# Fitting an antibody to a GNAT family acetyltransferase

How does an antibody grip a surface where acidic side chains, amides and exposed backbone lie among leucines and tyrosines? Covering a polar group strips away its water, so the binder must offer a suitable partner in return. That is the problem posed by this site on an acetyltransferase (GNAT) family protein from Flavobacteriales. Every structure and outcome here is a computational prediction, with nothing measured.

Target sequence: MPQLIELGNKADMLEQLSIIQQLYPDYTLEIYGDLLDKMIPHNYKQLIVVENGITMGLAGFWIGTKLWCGKYLEMDNVVVHEDFRSKGIGSIMTNYLNQKAIDENCNMIALDAYTTNFGAQKFYMNHGFVPKGFHFVKYLK

Starting antibody Fv: VH: EVQLVESGGGLVKPGGSLKLSCAASGFKFREYRMSWVRQSPEKRLEWVAEVGALSDTTYYPDTLTGRFTISRDNAKNTLYLEMTSLRSEDTAMYYCASWSRDESYWGQGTLVTVSA VL: DIVMTQSPSSLAVSVGEKVTMSCRSSQSVFNENEDQDLLAWFQQKPGQSPKMLIYWASNRASGVPDRFTGSGSGTDFTLTISSVQAEDLAVYYCKQRQKGITFGGGTKLEIK

Predicted complex (target, then binder):
């Protein structure tokens, strides 16, 4: 039976480098750790799904407040271990964080999906998410 | 200075087994994912297996059967590749390797020859 | 799996000449999380292990001379050596890591 564990400190999050590298193949422990040092003070946390000592999925999340939505939970860095896909791990994490957002009195749960990631878009729409706006970026290099 | 030293190669008959070792030094071994890459006599490079940093999570190419098992012993700074049911097409130089964004580390390789 | 195809398989040039070699992938090697093409070039001199020259398609690894230039994006990549030196005799490989790890078949560079 898989366990769901929330990670709130750097040391525990660093132990997840292997599954993080599915999203960021070129990250070293040092690069990942340096970024975590900047993220954790701003309420970044991670959820992991673990069975038999293997992390089957990871979902980062932020709890914050913005003028337009009030208190909200944002999912970030969502990844399912490649050997455990199609086993409902994504739904387990999404449902957990949905309930977490309710328990934290959030007005909404949100995320960004890349415009080219049709699979993620379909998955989240099937879970009741609706597209609300566009994320615009400007490269400064 | 970073060193990766492979050992355990040799001549083996088809159907046989070998266990390769890679002794690592000069870097924080536990923090790096480690791979085995083989090079055929025709000089083709093929990634064979990878084990994740800080964990025992393993990855294999879709095209390989279940004949190879990668593992690591972080206390001994040693990477392993256990090969079973060896075939003639497994004849190659086997390299222990690791990559980051902008660096790669390779050993000198250990030769595995599978021949009747 | 992403198939990496290199061309030409071999070429021979004189010292000082410009060399261009190609690497094509069967699918995009662009990683949207890193916002980079996860394509590297390696040099393997005779009797040696491979050495990284280029990462992220166009960035030189530390200590790599300026004459080595990587370019391209998505599925089409090029390694250029602007003025070949005698020590550049090697086989050159491209490698992707967007989905698993695969290498091209190599381009053998010979010096006349």
């Amino acid at each position: 039976m898989p366990q769901l564990i929330e990670l709130g400190n750097k040391a525990d999050m660093l132990e997840q480098l292997s599954i993080i590298q599915q999203l960021y193949p070129d990250y070293t422990l040092e690069i990942y750790g340096d970024l975590l040092d900047k993220m954790i003070p701003h309420n970044y946390k991670q959820l992991i799904v673990v069975e038999n000592g293997i992390t089957m999925g990871l979902a980062g999340f932020w709890i914050g407040t913005k003028l337009w939505c009030g208190k909200y939970l944002e999912m970030d860095n969502v990844v399912v271990h490649e050997d455990f896909r199609s086993k409902g791990i994504g739904s387990i994490m999404t449902n957990y964080l949905n309930q977490k957002a309710i328990d934290e009195n959030c007005n909404m749960i949100a995320l960004d999906a890349y415009t080219t990631n049709f699979g993620a878009q379909k998955f989240y729409m099937n879970h009741g998410f609706v597209p609300k706006g566009f994320h615009f970026v400007k490269y400064l290099k | 200075e970073v060193q990766l030293v492979e050992s355990g190669g040799g001549l083996v008959k088809p159907g046989g087994s070998l266990k390769l070792s890679c002794a690592a030094s000069g870097f924080k071994f536990r923090e790096y994912r480690m791979s085995w890459v083989r090079q055929s006599p025709e000089k083709r490079l093929e990634w064979v297996a990878e084990v994740g940093a800080l964990s025992d999570t393993t990855y294999y190419p879709d095209t390989l059967t279940g004949r190879f098992t990668i593992s690591r012993d972080n206390a001994k700074n040693t990477l392993y590749l256990e090969m079973t049911s060896l075939r003639s097409e497994d004849t190659a130089m086997y390299y222990c390797a690791s990559w980051s964004r902008d660096e790669s580390y390779w050993g000198q390789g250990t030769l595995v020859t599978v021949s009747a | 799996d992403i198939v990496m195809t290199q061309s030409p398989s071999s070429l021979a040039v004189s010292v000082g000449e410009k060399v261009t070699m190609s690497c094509r992938s069967s699918q995009s090697v662009f990683n949207e999380n890193e916002d980079q093409d996860l394509l590297a070039w390696f040099q393997q001199k005779p009797g040696q292990s491979p050495k990284m020259l280029i990462y992220w398609a166009s960035n030189r690894a530390s200590g790599v001379p300026d004459r080595f230039t990587g370019s391209g994006s998505g599925t089409d990549f090029t390694l250029t050596i602007s003025s070949v030196q005698a020590e550049d005799l090697a086989v050159y490989y491209c490698k992707q890591r967007q989905k698993g790890i695969t290498f091209g078949g190599g381009t053998k560079l010979e010096i006349k």

Binder residues carry HC (heavy chain) or LC (light chain), and unprefixed residues belong to the target. Numbering is sequential along each chain rather than following an antibody scheme.

The site includes helical residues such as S18, Q21 and Q22, a loop from Y24 to T28, and further loop residues H81, E82, Y114, T116 and Y139.

## HC S100A

Problem: Does HC S100A, in CDR-H3, strengthen binding to the target?

Solution: No, predicted binding stays about the same. The serine only grazes D26 and T28, and so does the alanine. The hydroxyl apparently contributes little, and the starting design stays in place.

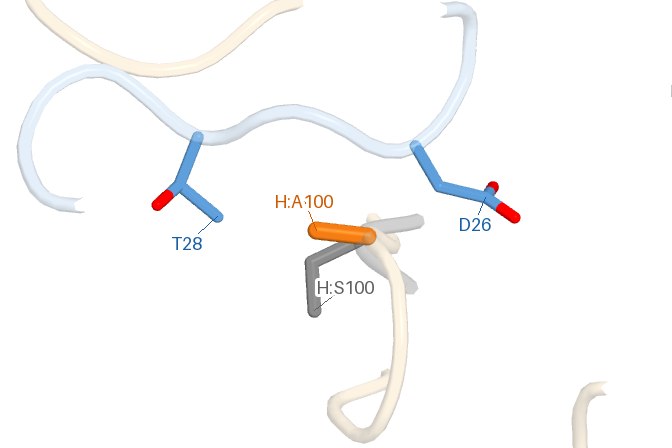
HC S100A beside D26 and T28, with the old side chain gray, the new one orange and target residues blue, as in all close-ups. Only one of the repeated predictions is pictured each time, with dashes for its possible hydrogen bonds; the text follows the consensus of the predictions, so the two can differ.

## LC R97W

Problem: Up, down or flat: how does LC R97W, in CDR-L3, affect binding?

Solution: Up, by prediction. The arginine rests against P25, whereas the tryptophan lies against D26 and hydrogen-bonds to it. Elsewhere, HC R33 loses its packing with Q21. An indole offers a flat surface and an NH donor together, which plausibly suits this aspartate. The variant becomes the best design so far.

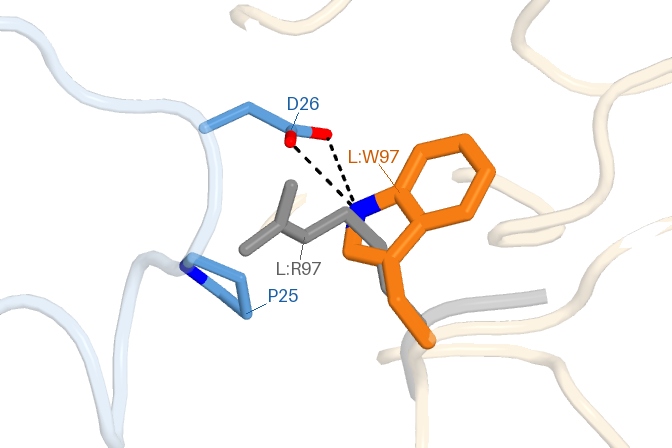
LC R97W with target residues P25 and D26.

## LC E34Q

Problem: What would you expect from LC E34Q, in CDR-L1?

Solution: Expect stronger binding, probably. The glutamate lies along Y24 through Y27 and hydrogen-bonds to the backbone of D26, but it holds a negative charge near that residue's own. Glutamine gives up the Y27 contact, keeps the rest and adds a hydrogen bond to the D26 side chain. The likely lesson is that an amide of similar shape turns repulsion into partnership. This substitution is carried forward.

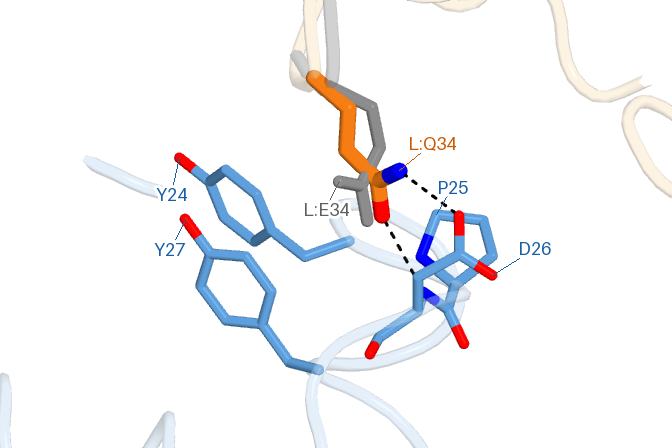
LC E34Q with target residues Y24, P25, D26 and Y27.

## LC W97H

Problem: Were the binder to carry LC W97H, how would it fare against the best design so far?

Solution: Likely on par. Histidine both touches D26 and hydrogen-bonds to it, just as tryptophan does, suggesting that the larger ring is dispensable. With no clear gain, tryptophan stays.

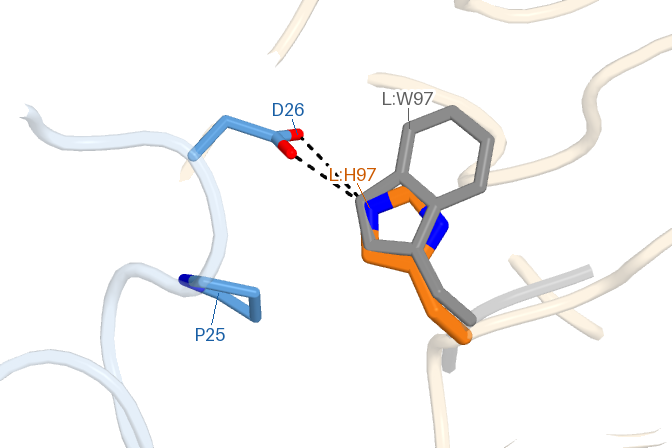
LC W97H with target residues P25 and D26.

## HC A53Q, HC T57R and LC W97H

Problem: We need a binder at least as good as the best design so far. Does combining HC A53Q and HC T57R, both in CDR-H2, with LC W97H clear that bar?

Solution: Yes, and it is predicted to surpass it. HC A53 only brushes L17, S18 and Q21, while the longer glutamine settles against L17 and L29 and hydrogen-bonds to Q21. HC T57 touches H81. Arginine keeps that contact, reaches S18, hydrogen-bonds to Q22 and forms a salt bridge with E82. LC H97 preserves the interactions with D26.

The surroundings shift too. HC E31 gains hydrogen bonds to the backbone of L29 and E30, though it now sits near the like charge of E30. Lost are the HC R30 salt bridge to E15, the HC R33 bond to the P25 backbone and the HC Y59 contact with E82.

Since LC W97H alone changes little, the HC pair probably supplies the gain, but this variant cannot divide the credit. All three substitutions are carried forward.

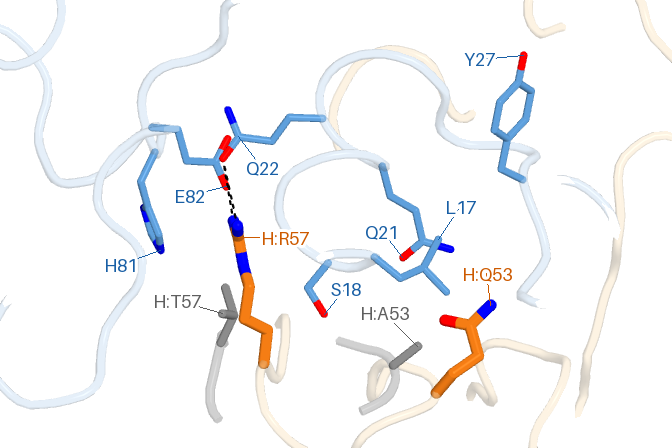
HC T57R and HC A53Q with target residues L17, S18, Q21, Q22, Y27, H81 and E82.

## HC R30L

Problem: Does HC R30L, in CDR-H1, strengthen binding?

Solution: No, computed binding is about the same. In this design the arginine simply leans on L29, and leucine does likewise. The contact appears to need only a stretch of hydrocarbon, which both provide. The arginine stays.

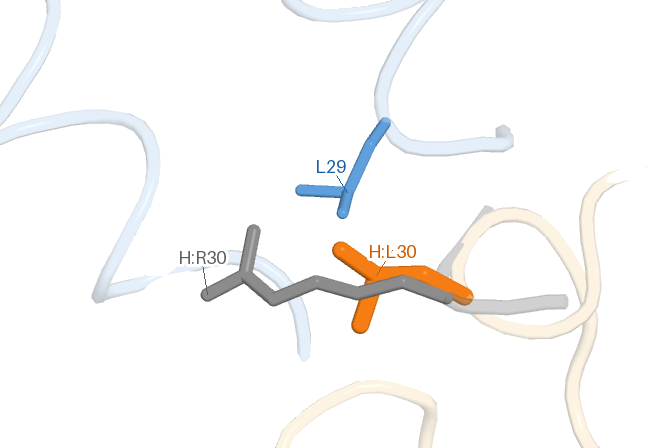
HC R30L with target residue L29.

## LC D35E

Problem: Up, down or flat: what does LC D35E, in CDR-L1, do to binding?

Solution: Flat, in the model. Either acid sits against Y139 and hydrogen-bonds to it, so there seems to be room for an extra methylene but no reward for it. The aspartate is retained.

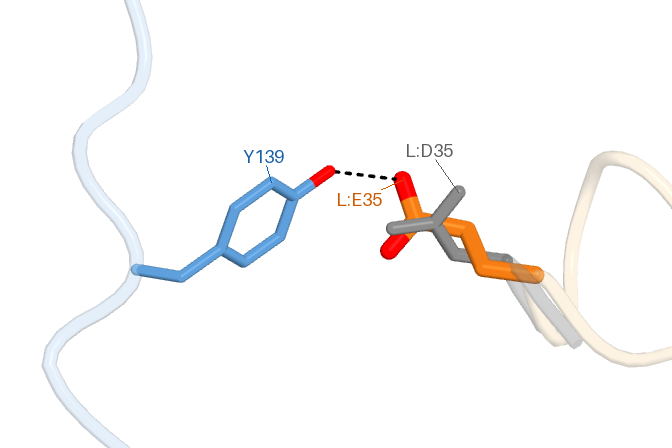
LC D35E with target residue Y139.

## HC D56L, HC R101K and LC N31Y

Problem: What would you expect from HC D56L in CDR-H2, HC R101K in CDR-H3 and LC N31Y in CDR-L1 together?

Solution: Expect much weaker binding. HC D56 hydrogen-bonds to S18, which leucine cannot do, and the replacement merely skims H81. HC K101 keeps the arginine's contact with D26 and adds I31. LC N31 hardly reaches L23 and P25, whereas tyrosine presses against both and hydrogen-bonds to the backbone of Q22 and L23. Elsewhere, HC R57 gains packing with Q22, while HC E31 loses its backbone bonds to L29 and E30 and moves away from the charge of E30.

New contacts, then, do not guarantee a better design. The lost hydrogen bonds may outweigh them, but no single substitution can be blamed. None is kept.

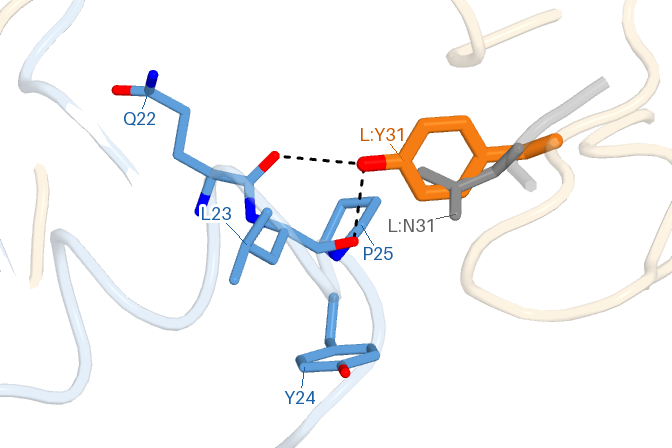
LC N31Y with target residues Q22, L23, Y24 and P25.

## HC R57T

Problem: How would the binder fare with HC R57T, which restores the original threonine?

Solution: Likely worse than the best design so far. Threonine still touches S18, but the H81 contact, the Q22 hydrogen bond and the E82 salt bridge all disappear. This reversal isolates the arginine's contribution, which probably comes from its reach and positive charge. HC R57 stays.

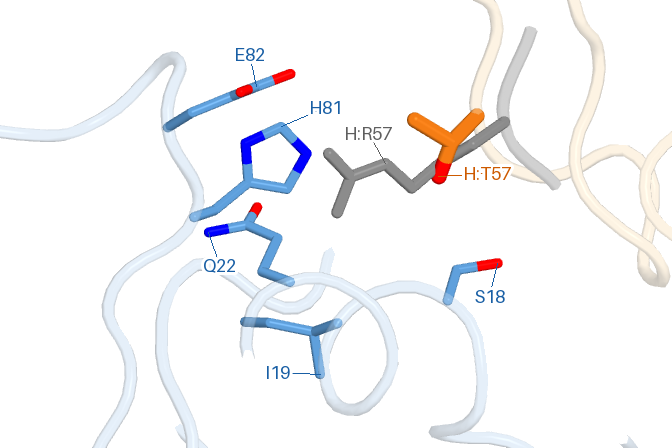
HC R57T with target residues S18, I19, Q22, H81 and E82.

## HC R33F

Problem: Does HC R33F, in CDR-H1, at least match the best design so far?

Solution: No, it is predicted to fall far short. The arginine lies against Q21 and hydrogen-bonds to it. Phenylalanine spreads across Q21, D26, Y27 and T28, but has no donor to offer them. HC R101 gains contact with I31 and LC Q34 with Y27, yet HC E31 loses its bond to the L29 backbone, along with its closeness to the E30 charge, and HC R57 loses its bond to Q22. Covering polar groups without pairing them may explain the cost. The substitution is dropped.

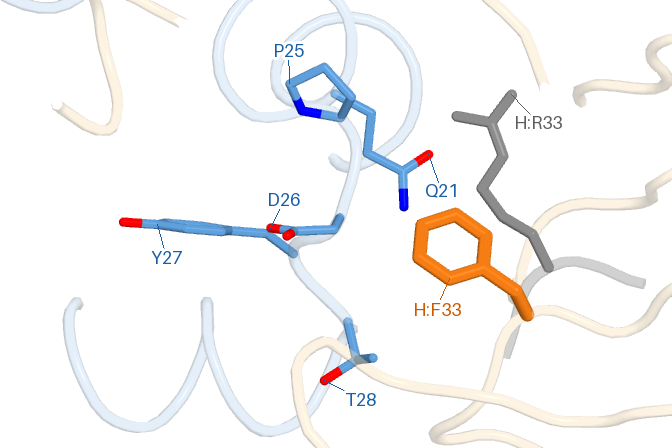
HC R33F with target residues Q21, P25, D26, Y27 and T28.

## HC R33N, HC R101A and LC L38G

Problem: Does combining HC R33N, HC R101A and the CDR-L1 substitution LC L38G strengthen binding?

Solution: No, predicted binding gets weaker. Asparagine scarcely reaches Q21 and loses the arginine's hydrogen bond. HC A101 still touches D26, but LC G38 has no side chain to replace the leucine against P25. HC R57 also slips off H81. All three substitutions shorten side chains and plausibly loosen the fit, though their effects cannot be separated. None is adopted.

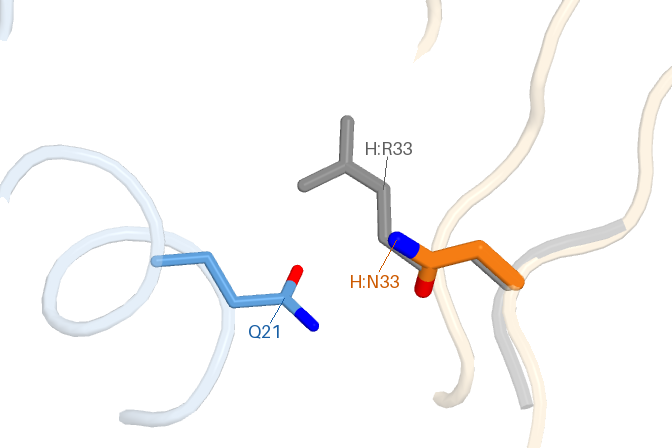
HC R33N with target residue Q21.

## HC R33H

Problem: Up, down or flat: how does HC R33H alone affect binding?

Solution: Down, by prediction. Where arginine engages Q21, histidine makes no lasting contact with the target. HC R57 gains a bond to the S18 backbone but leaves H81. Histidine can donate a hydrogen bond, so the position seems to need length as well as polarity. HC R33 remains.

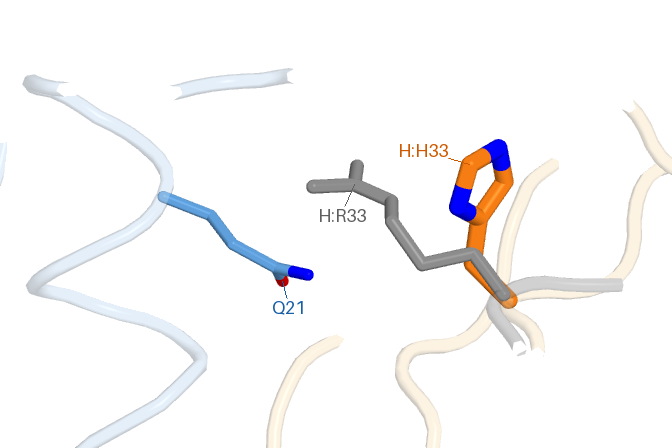
HC R33H with target residue Q21.

## LC H97R

Problem: What would you expect if LC H97R returned the starting arginine to this position?

Solution: Expect weaker binding, likely. Arginine forms a salt bridge with D26, but without the histidine's close packing. HC R57 picks up I19 while losing its E82 salt bridge, and HC E31 loses its bond to the L29 backbone. An opposite charge is evidently not enough, and a hydrogen-bonding ring may seat the binder better. Histidine stays.

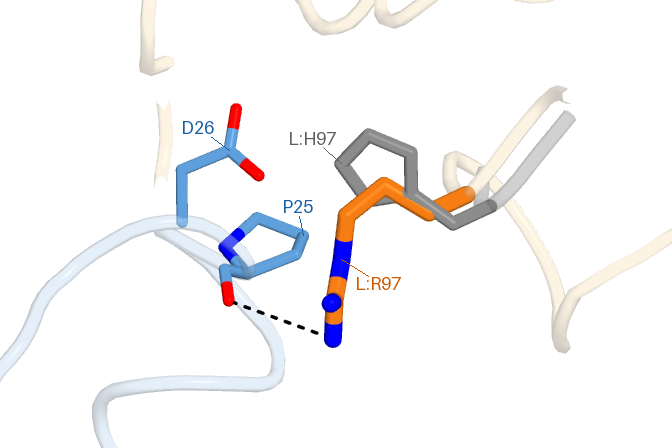
LC H97R with target residues P25 and D26.

## LC H97F

Problem: Were the binder to carry LC H97F, how would it compare with the best design so far?

Solution: Likely worse. Phenylalanine keeps the ring against D26 but cannot hydrogen-bond to it. LC Q34 also loses its P25 contact and its bond to the D26 backbone, and HC E31 its bond to the L29 backbone. Taken together, the variants at LC 97 suggest that both ring and donor matter. The substitution is not kept.

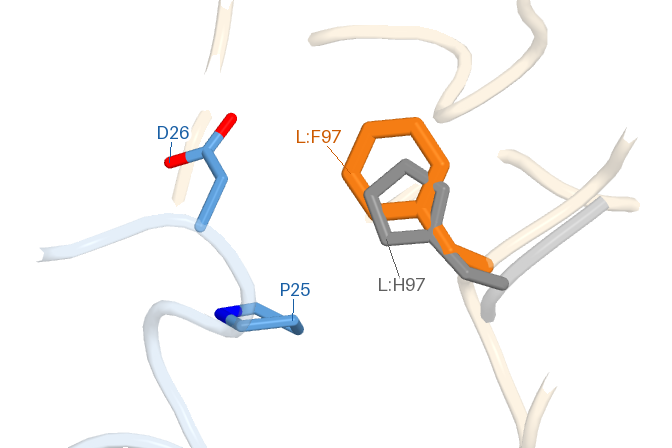
LC H97F with target residues P25 and D26.

## The resulting design

The best design overall carries HC A53Q, HC T57R, LC E34Q and LC R97H. It is predicted to bind far better than the starting antibody, with a confidently modelled interface.

Final sequence: VH: EVQLVESGGGLVKPGGSLKLSCAASGFKFREYRMSWVRQSPEKRLEWVAEVGQLSDRTYYPDTLTGRFTISRDNAKNTLYLEMTSLRSEDTAMYYCASWSRDESYWGQGTLVTVSA VL: DIVMTQSPSSLAVSVGEKVTMSCRSSQSVFNENQDQDLLAWFQQKPGQSPKMLIYWASNRASGVPDRFTGSGSGTDFTLTISSVQAEDLAVYYCKQHQKGITFGGGTKLEIK

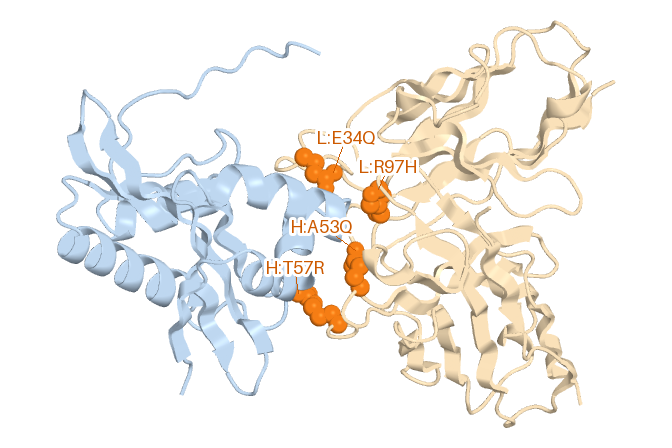
The whole final complex, with the target pale blue, the binder pale orange and side chains that differ from the start as orange spheres.

## What this target wants

Around D26, the predictions favor hydrogen-bond donors that also pack closely: an amide at LC 34 and histidine or tryptophan at LC 97. Along the helix, they favor long polar side chains, with arginine at HC 33 reaching Q21 and arginine at HC 57 linking Q22 to E82.

HC Q53 at Q21, HC D56 at S18 and LC L38 at P25 belong to the favored design, though none is tested alone. Nor is LC W56 at D26, or LC E32 and LC N33 around Y114, varied at all. HC 30, HC 100 and LC 35 tolerate the alternatives tried.

The predictions disfavor an acid at LC 34, shorter side chains at HC 33 or HC 57, phenylalanine at HC 33 or LC 97, and arginine at LC 97. On this surface, they favor packing that also gives the target's polar groups a partner.